The target is an NAD-binding protein from Alicyclobacillus.

Target sequence: MPKLLIAAFGKESLTYVRRARQLGLHVRVLDCVDAYHVRLLQWFGDDLLQVHGRRNQVREKVAVEHFDVAIVHEDENFVKTALITQSLREAGIPQVMVVTRDAVRKSVYRRCGAHQVIVANSVDQAWMKLHTSLPSYVTA

Starting minibinder sequence: MKKTKEQREYEKDKRLFKLLLKLHAELVAMAKSGKYSQEERDAKTDEIKAGLRMMPNFWFFWKF

Computed backbone of the complex, before any changes:
């Protein structure tokens, strides 16, 4: 069963988790930014992959779980999104997709290690564009 | 007050974080203006990428 890491810190994470589970994916939600912890814990409980603090700790904890794919949803802070993307690539995730509202950022995220960059104005539009690239539990 | 190696790295990362936000804002402005070549935008992007690589232990929250 394919294993998906979701790095999304707002309400969009709820949509990604719901939709990915409907495809039969095993899902974890990255919790590495303290300001979002309480909300993410309330929403996802034991499905959180909680990492206290540093970029190298994100890499190390993510690496031991052997994810097949990651979705990184851009927040307002470009630098943190880029560093998370790099950390997931360094952790060995073979497919990292980044969702952004801003086409200008596409080349930067690709150079940070994103295998795909999805330009979308909503989480629903993002899902429509990215879900065909996800591994499926029903593929024979 | 004695600064640890970790505190010095954090302070360096904080300065670099602010610089990278500025460089990214410049890249966005370059793209919106339409006055810059792909080569010029790529050079700015490479500068940003190099800066990101200099923060291997970046704190995702402000600790100090």
């Amino acid at each position: 069963m394919p294993k998906l890491l979701i790095a999304a810190f707002g309400k969009e994470s709820l949509t990604y988790v719901r939709r990915a589970r409907q495809l039969g994916l095993h899902v974890r939600v990255l919790d590495c930014v303290d300001a979002y912890h309480v909300r993410l814990l309330q929403w996802f409980g034991d499905d959180l992959l909680q990492v206290h603090g540093r970029r190298n700790q994100v890499r190390e904890k993510v690496a031991v779980e052997h994810f097949d794919v990651a979705i990184v949803h851009e927040d307002e802070n470009f630098v943190k999104t880029a560093l998370i993307t790099q950390s997931l690539r360094e952790a060995g995730i073979p497919q990292v997709m980044v969702v952004t509202r801003d086409a200008v950022r596409k080349s930067v995220y690709r150079r940070c290690g994103a295998h795909q960059v999805i330009v979308a104005n909503s989480v629903d539009q993002a899902w429509m564009k990215l879900h065909t690239s996800l591994p499926s539990y029903v593929t024979a | 007050m004695k600064k640890t190696k970790e505190q010095r790295e954090y302070e360096k990362d904080k300065r670099l974080f602010k610089l990278l936000l500025k460089l990214h804002a410049e890249l966005v402005a370059m793209a919106k203006s339409g006055k810059y070549s792909q080569e010029e935008r790529d050079a700015k992007t490479d500068e940003i990428k190099a800066g990101l690589r200099m923060m291997p232990n970046f704190w995702f929250f402000w600790k100090f």

All structures and effects on binding described here are computed predictions, and none has been measured in a laboratory.

With L52P in the binder, predicted binding comes out far weaker than for the starting design, which remains the baseline. L52, in helix 2, rests against target A82 and L83 while its backbone hydrogen-bonds to target R55. The mutant cannot be placed reliably on the target, plausibly because proline, which lacks an amide hydrogen, distorts the helix.

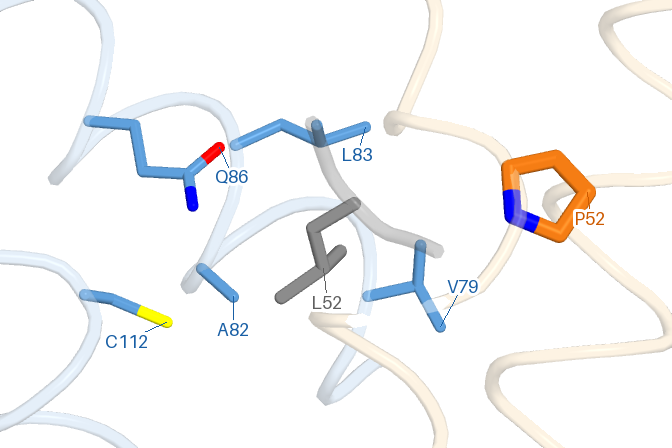
L52P overlaid on the baseline pose near target A82 and L83, with the old side chain in gray, the new one in orange and target residues in blue. Dashes in these pictures mark polar contacts in a single prediction; only those that persist from model to model count as bonds in the text.

Our calculations indicate that F61N strongly favors complex formation. In the binder's C-terminal loop, F61 lies against target D34 and G53, whereas N61 stays against D34 and hydrogen-bonds to both its side chain and its backbone. An amide likely suits this acidic site because it offers donors that a phenyl ring lacks. The backbone of binder W62 also gains a hydrogen bond to target K80. This mutant becomes the baseline.

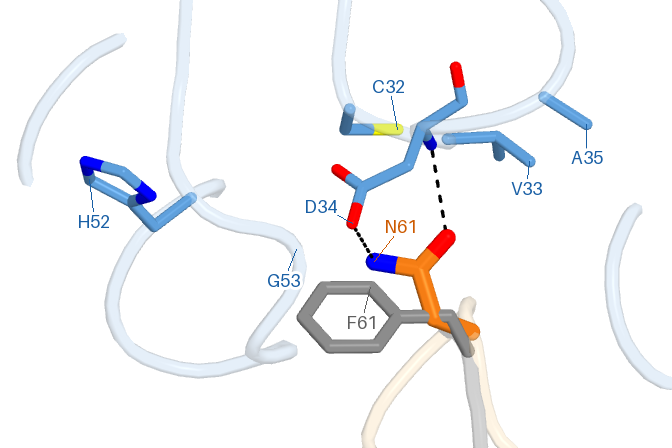
F61N beside target V33, D34, A35 and G53.

For E6G with I48T, the computed verdict on binding is much worsened, and neither edit is kept. In the baseline, E6 of helix 1 forms a salt bridge with target R54, and I48 of helix 2 meets target F78 and V108. The mutant has no dependable bound arrangement. The lost charge, a helix loosened by glycine or a hydroxyl in a nonpolar patch could each be responsible.

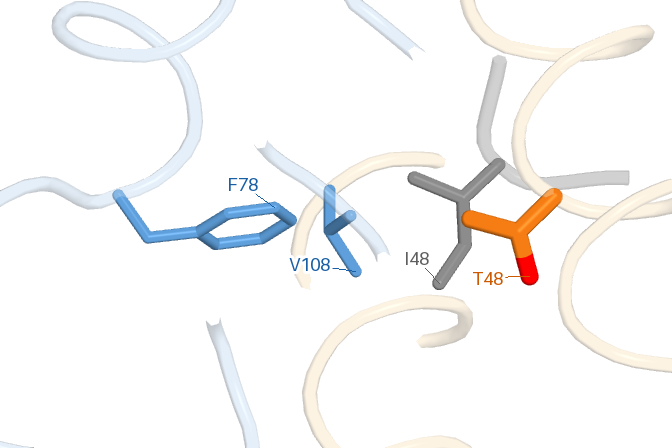
I48T superimposed on the baseline pose, with target F78 and V108.

With I48L and F60Q together, modelled binding is far weaker than for the baseline, which stands. Binder F60 normally reaches from the loop in among target G53, R55, V58, K80, L83 and I84, but the mutant's position on the target is uncertain. Putting a polar amide into this largely hydrophobic pocket seems more disruptive than exchanging isoleucine for leucine beside target F78 and V108, although the effects are not separated.

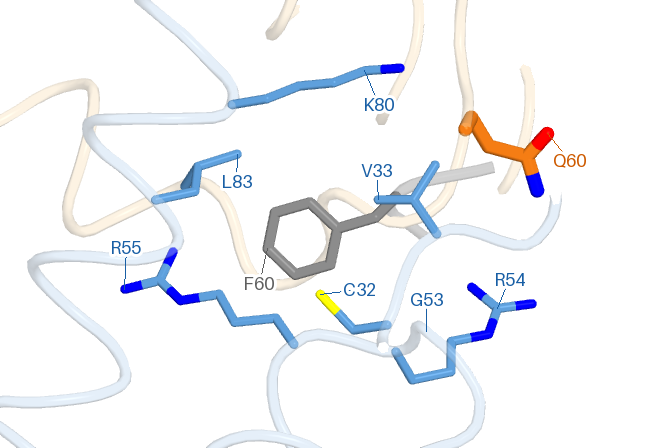
F60Q mapped onto the baseline pose among target G53, R55, K80 and L83.

The calculations indicate that T45A combined with W62Y favors complex formation. In helix 2, T45 touches target V108 and R111, while A45 touches S107 and R111. In the loop, W62's backbone hydrogen bond to target K80 gives way to one from Y62 to target R54. Either a closer fit of the helix or the tyrosine hydroxyl might account for the gain, and both edits enter the baseline.

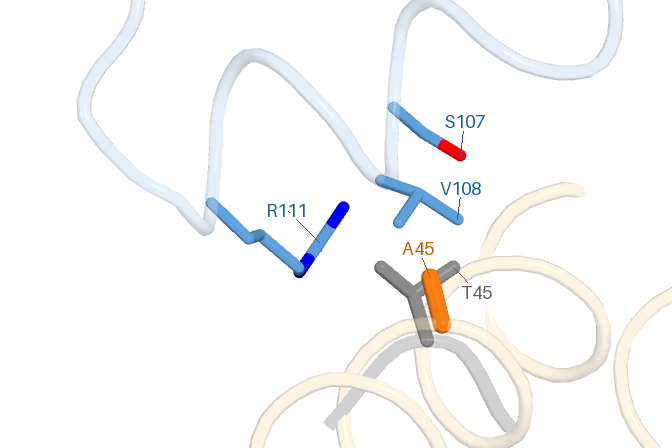
T45A facing target S107, V108 and R111.

The verdict for F58M is worsened predicted binding, so the baseline keeps phenylalanine. At this loop position, both residues pair with the backbone of target R55 and contact target K80 and L83, so the local contacts do not explain the decline. A flexible methionine may support the loop less well than a rigid ring, consistent with binder Y62 losing its hydrogen bond to target R54.

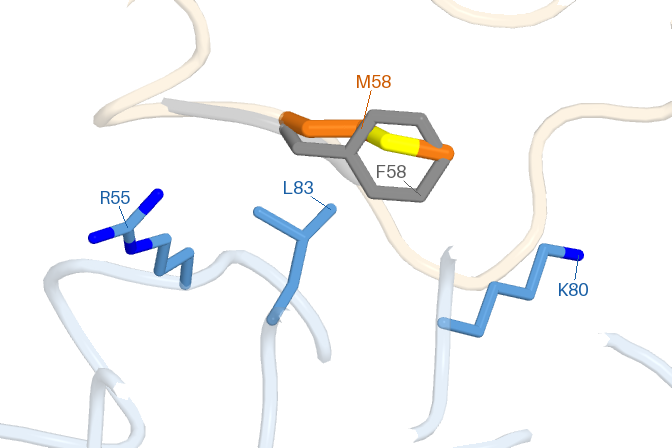
F58M next to target R55, K80 and L83.

With A45V, computed binding comes out about equal to the baseline, and alanine stays. Valine meets the same target residues, S107 and R111, although binder D46 no longer packs against that arginine. The site apparently has room for a small branched side chain, which argues against size alone at position 45 explaining the earlier gain.

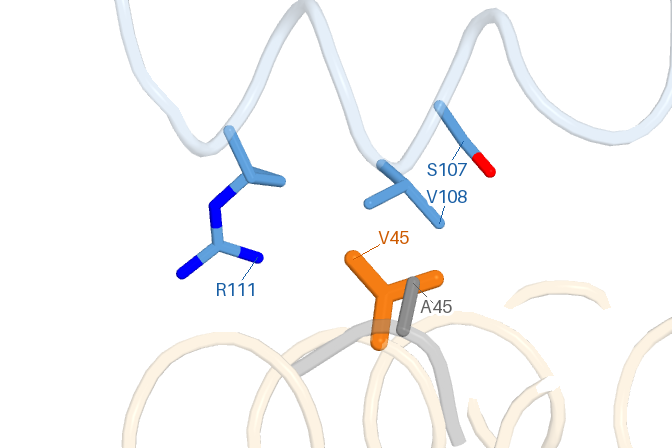
A45V alongside target S107, V108 and R111.

Our calculations indicate that I48L with L52D disfavors complex formation, and the pair is set aside. Binder residue 48 keeps target V108 but loses F78. Binder residue 52 retains its backbone bond to target R55 and its contact with L83, but loses V79 and A82. Thinner hydrophobic packing and the cost of placing a carboxylate near nonpolar surface are both plausible causes.

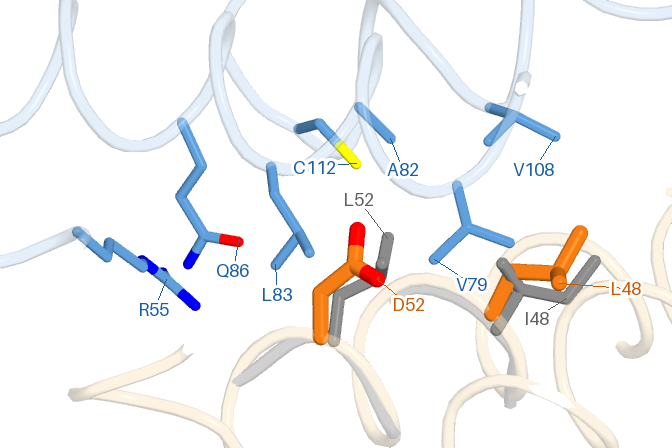
L52D and I48L with target R55, V79, A82, L83 and V108.

For H24L with W59N, predicted binding holds steady, and the baseline is unchanged. In helix 1, leucine preserves the histidine's packing against target F78 and R105 but cannot make its hydrogen bond to R105. In the loop, N59 still touches target R54 but gives up G53. Neither that hydrogen bond nor the large indole appears essential, though the edits could offset each other.

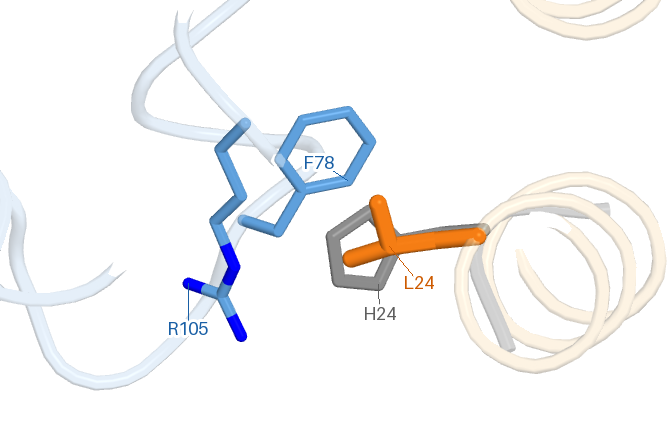
H24L against target F78 and R105.

With F58D and F60Q, binding is expected to be far weaker than for the baseline, and both are discarded. D58 loses the backbone pairing with target R55 and the packing against K80 and L83, touching R54 instead. Q60 leaves the hydrophobic pocket, making only a hydrogen bond to the backbone of target G53 and a contact with R54. Binder N57 now pairs with target R55, suggesting that the loop slips out of register without its aromatic anchors.

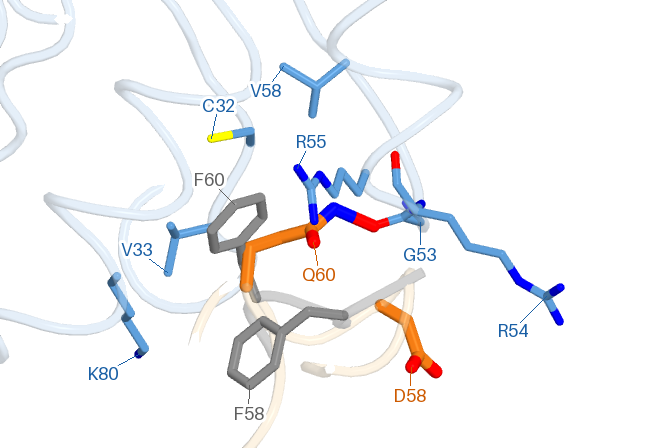
F60Q and F58D near target G53, R54, R55, V58 and K80.

The calculations find L52S neutral toward complex formation, so leucine is retained. Serine keeps the backbone bond to target R55 and trades packing against target V79, A82 and L83 for a hydrogen bond to Q86. Binder D42 also gains a hydrogen bond to target S107. These polar contacts may repay the lost packing, so reduced bulk alone is unlikely to explain the proline and aspartate mutants.

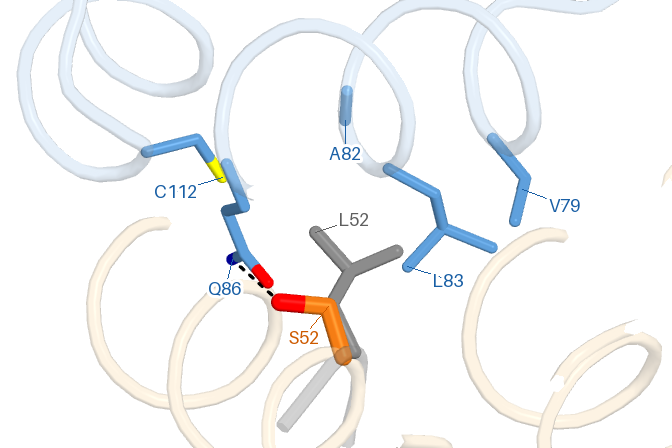
L52S amid target V79, A82, L83 and Q86.

The computed verdict on F58A is greatly worsened binding, and the edit is dropped. Alanine maintains the backbone pairing with target R55 but reaches neither K80 nor L83, and some helical contacts also disappear, including that of binder L21 with target F78. Given the milder decline with methionine, position 58 appears to need nonpolar bulk as well as its backbone bond.

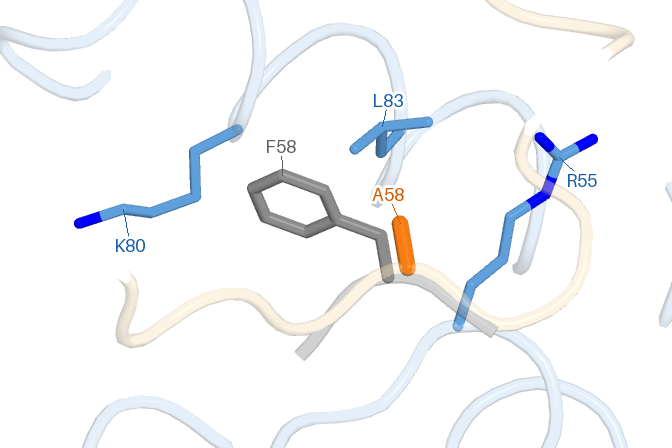
F58A beside target R55, K80 and L83.

With R53H, predicted binding is about level with the baseline, which keeps arginine. In this helix 2 position, either side chain only grazes target R55 and Q86. Such a peripheral location probably explains why a change in charge and shape matters so little.

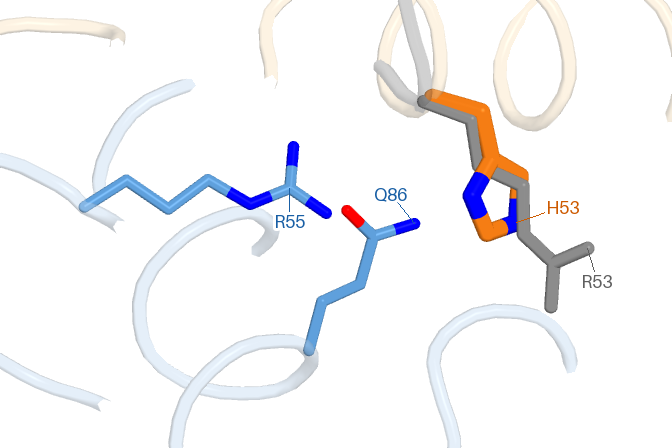
R53H near target R55 and Q86.

Our calculations indicate that K49V favors complex formation, and it joins the baseline. In helix 2, K49 contacts only target R111, while V49 also reaches target V108. Valine may help by extending the hydrophobic contact and by removing a positive charge next to the arginine. The gain comes even though binder A45 and D46 lose packing against target R111, and binder F58 against target K80.

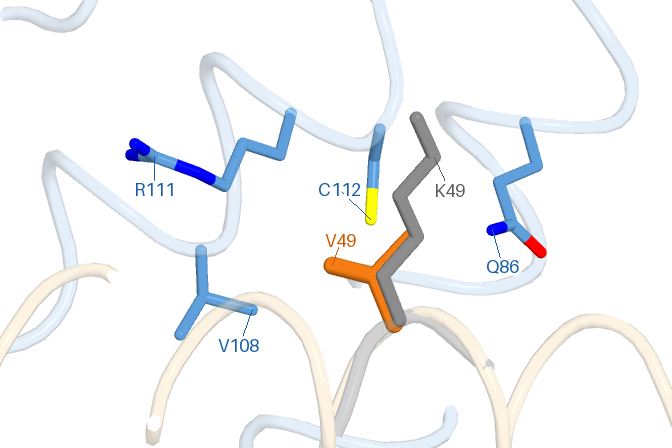
K49V with target Q86, V108, R111 and C112.

For N61L, the verdict is a steep fall in modelled binding, so asparagine remains. Leucine is similar in size, but its side chain cannot hydrogen-bond to target D34 and lies against target K80 instead. Binder N57 also loses its hydrogen bonds to target R54 and N56, and binder F58 its pairing with target R55. As in the comparison with phenylalanine, the amide seems to be what matters, and it may help seat the rest of the loop.

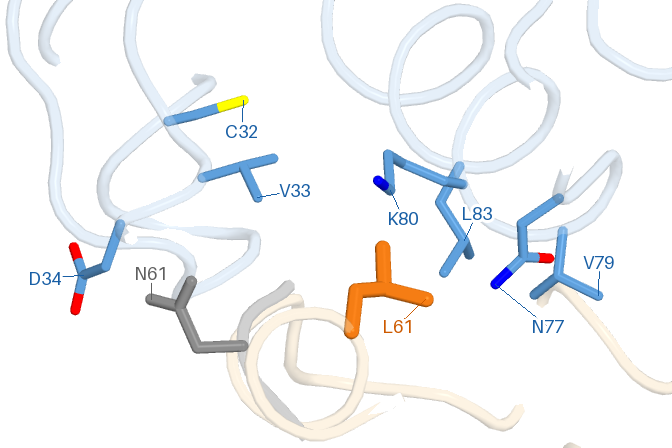
N61L in the vicinity of target D34, N77, V79 and K80.

With F60W, computed binding comes out about the same as for the baseline, and the edit is not adopted. Tryptophan occupies the same pocket, contacting target C32, V58, L83 and I84 and preserving the backbone bonds to target G53 and K80. It loses packing against the latter residues but adds a hydrogen bond to the backbone of target R54. The pocket seems to accept either aromatic side chain.

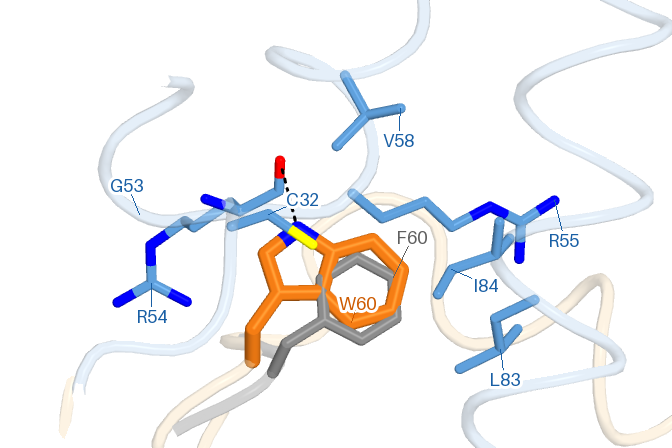
F60W among target C32, R54, V58, L83 and I84.

The best design overall carries T45A, K49V, F61N and W62Y. It is predicted to bind far better than the starting design, and its interface is modelled with confidence.

Final sequence: MKKTKEQREYEKDKRLFKLLLKLHAELVAMAKSGKYSQEERDAKADEIVAGLRMMPNFWFNYKF

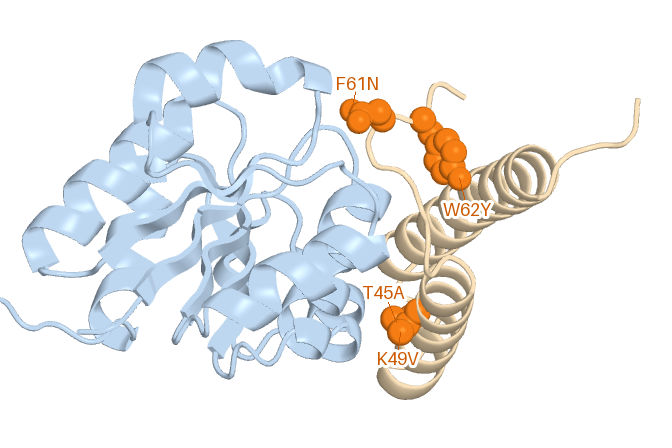
The whole final complex, with the target in pale blue, the binder in pale orange and side chains that differ from the start as orange spheres.

The predictions favor a binder whose loop pairs with the target backbone along G53 to N56 and is held there by well-matched side chains. Binder position 58 does best with phenylalanine against target L83, position 60 with phenylalanine or tryptophan in the pocket lined by target V58, L83 and I84, and position 61 with asparagine hydrogen-bonded to target D34. Binder Y62, which reaches target R54, belongs to the preferred combination, although its contribution is not separated from that of A45.

On the binder's helices, the predictions favor nonpolar side chains facing target F78, V108 and R111: alanine or valine at 45, valine in place of lysine at 49, and probably isoleucine at 48. There is more latitude at 52, which accepts leucine or serine, at 53, and apparently at 24 and 59. They disfavor proline at 52, methionine or especially alanine at 58, and hydrophobic residues at 61. Glycine at 6, threonine or leucine at 48, aspartate at 52 or 58, and glutamine at 60 also look best avoided, although the evidence against each comes only from paired edits.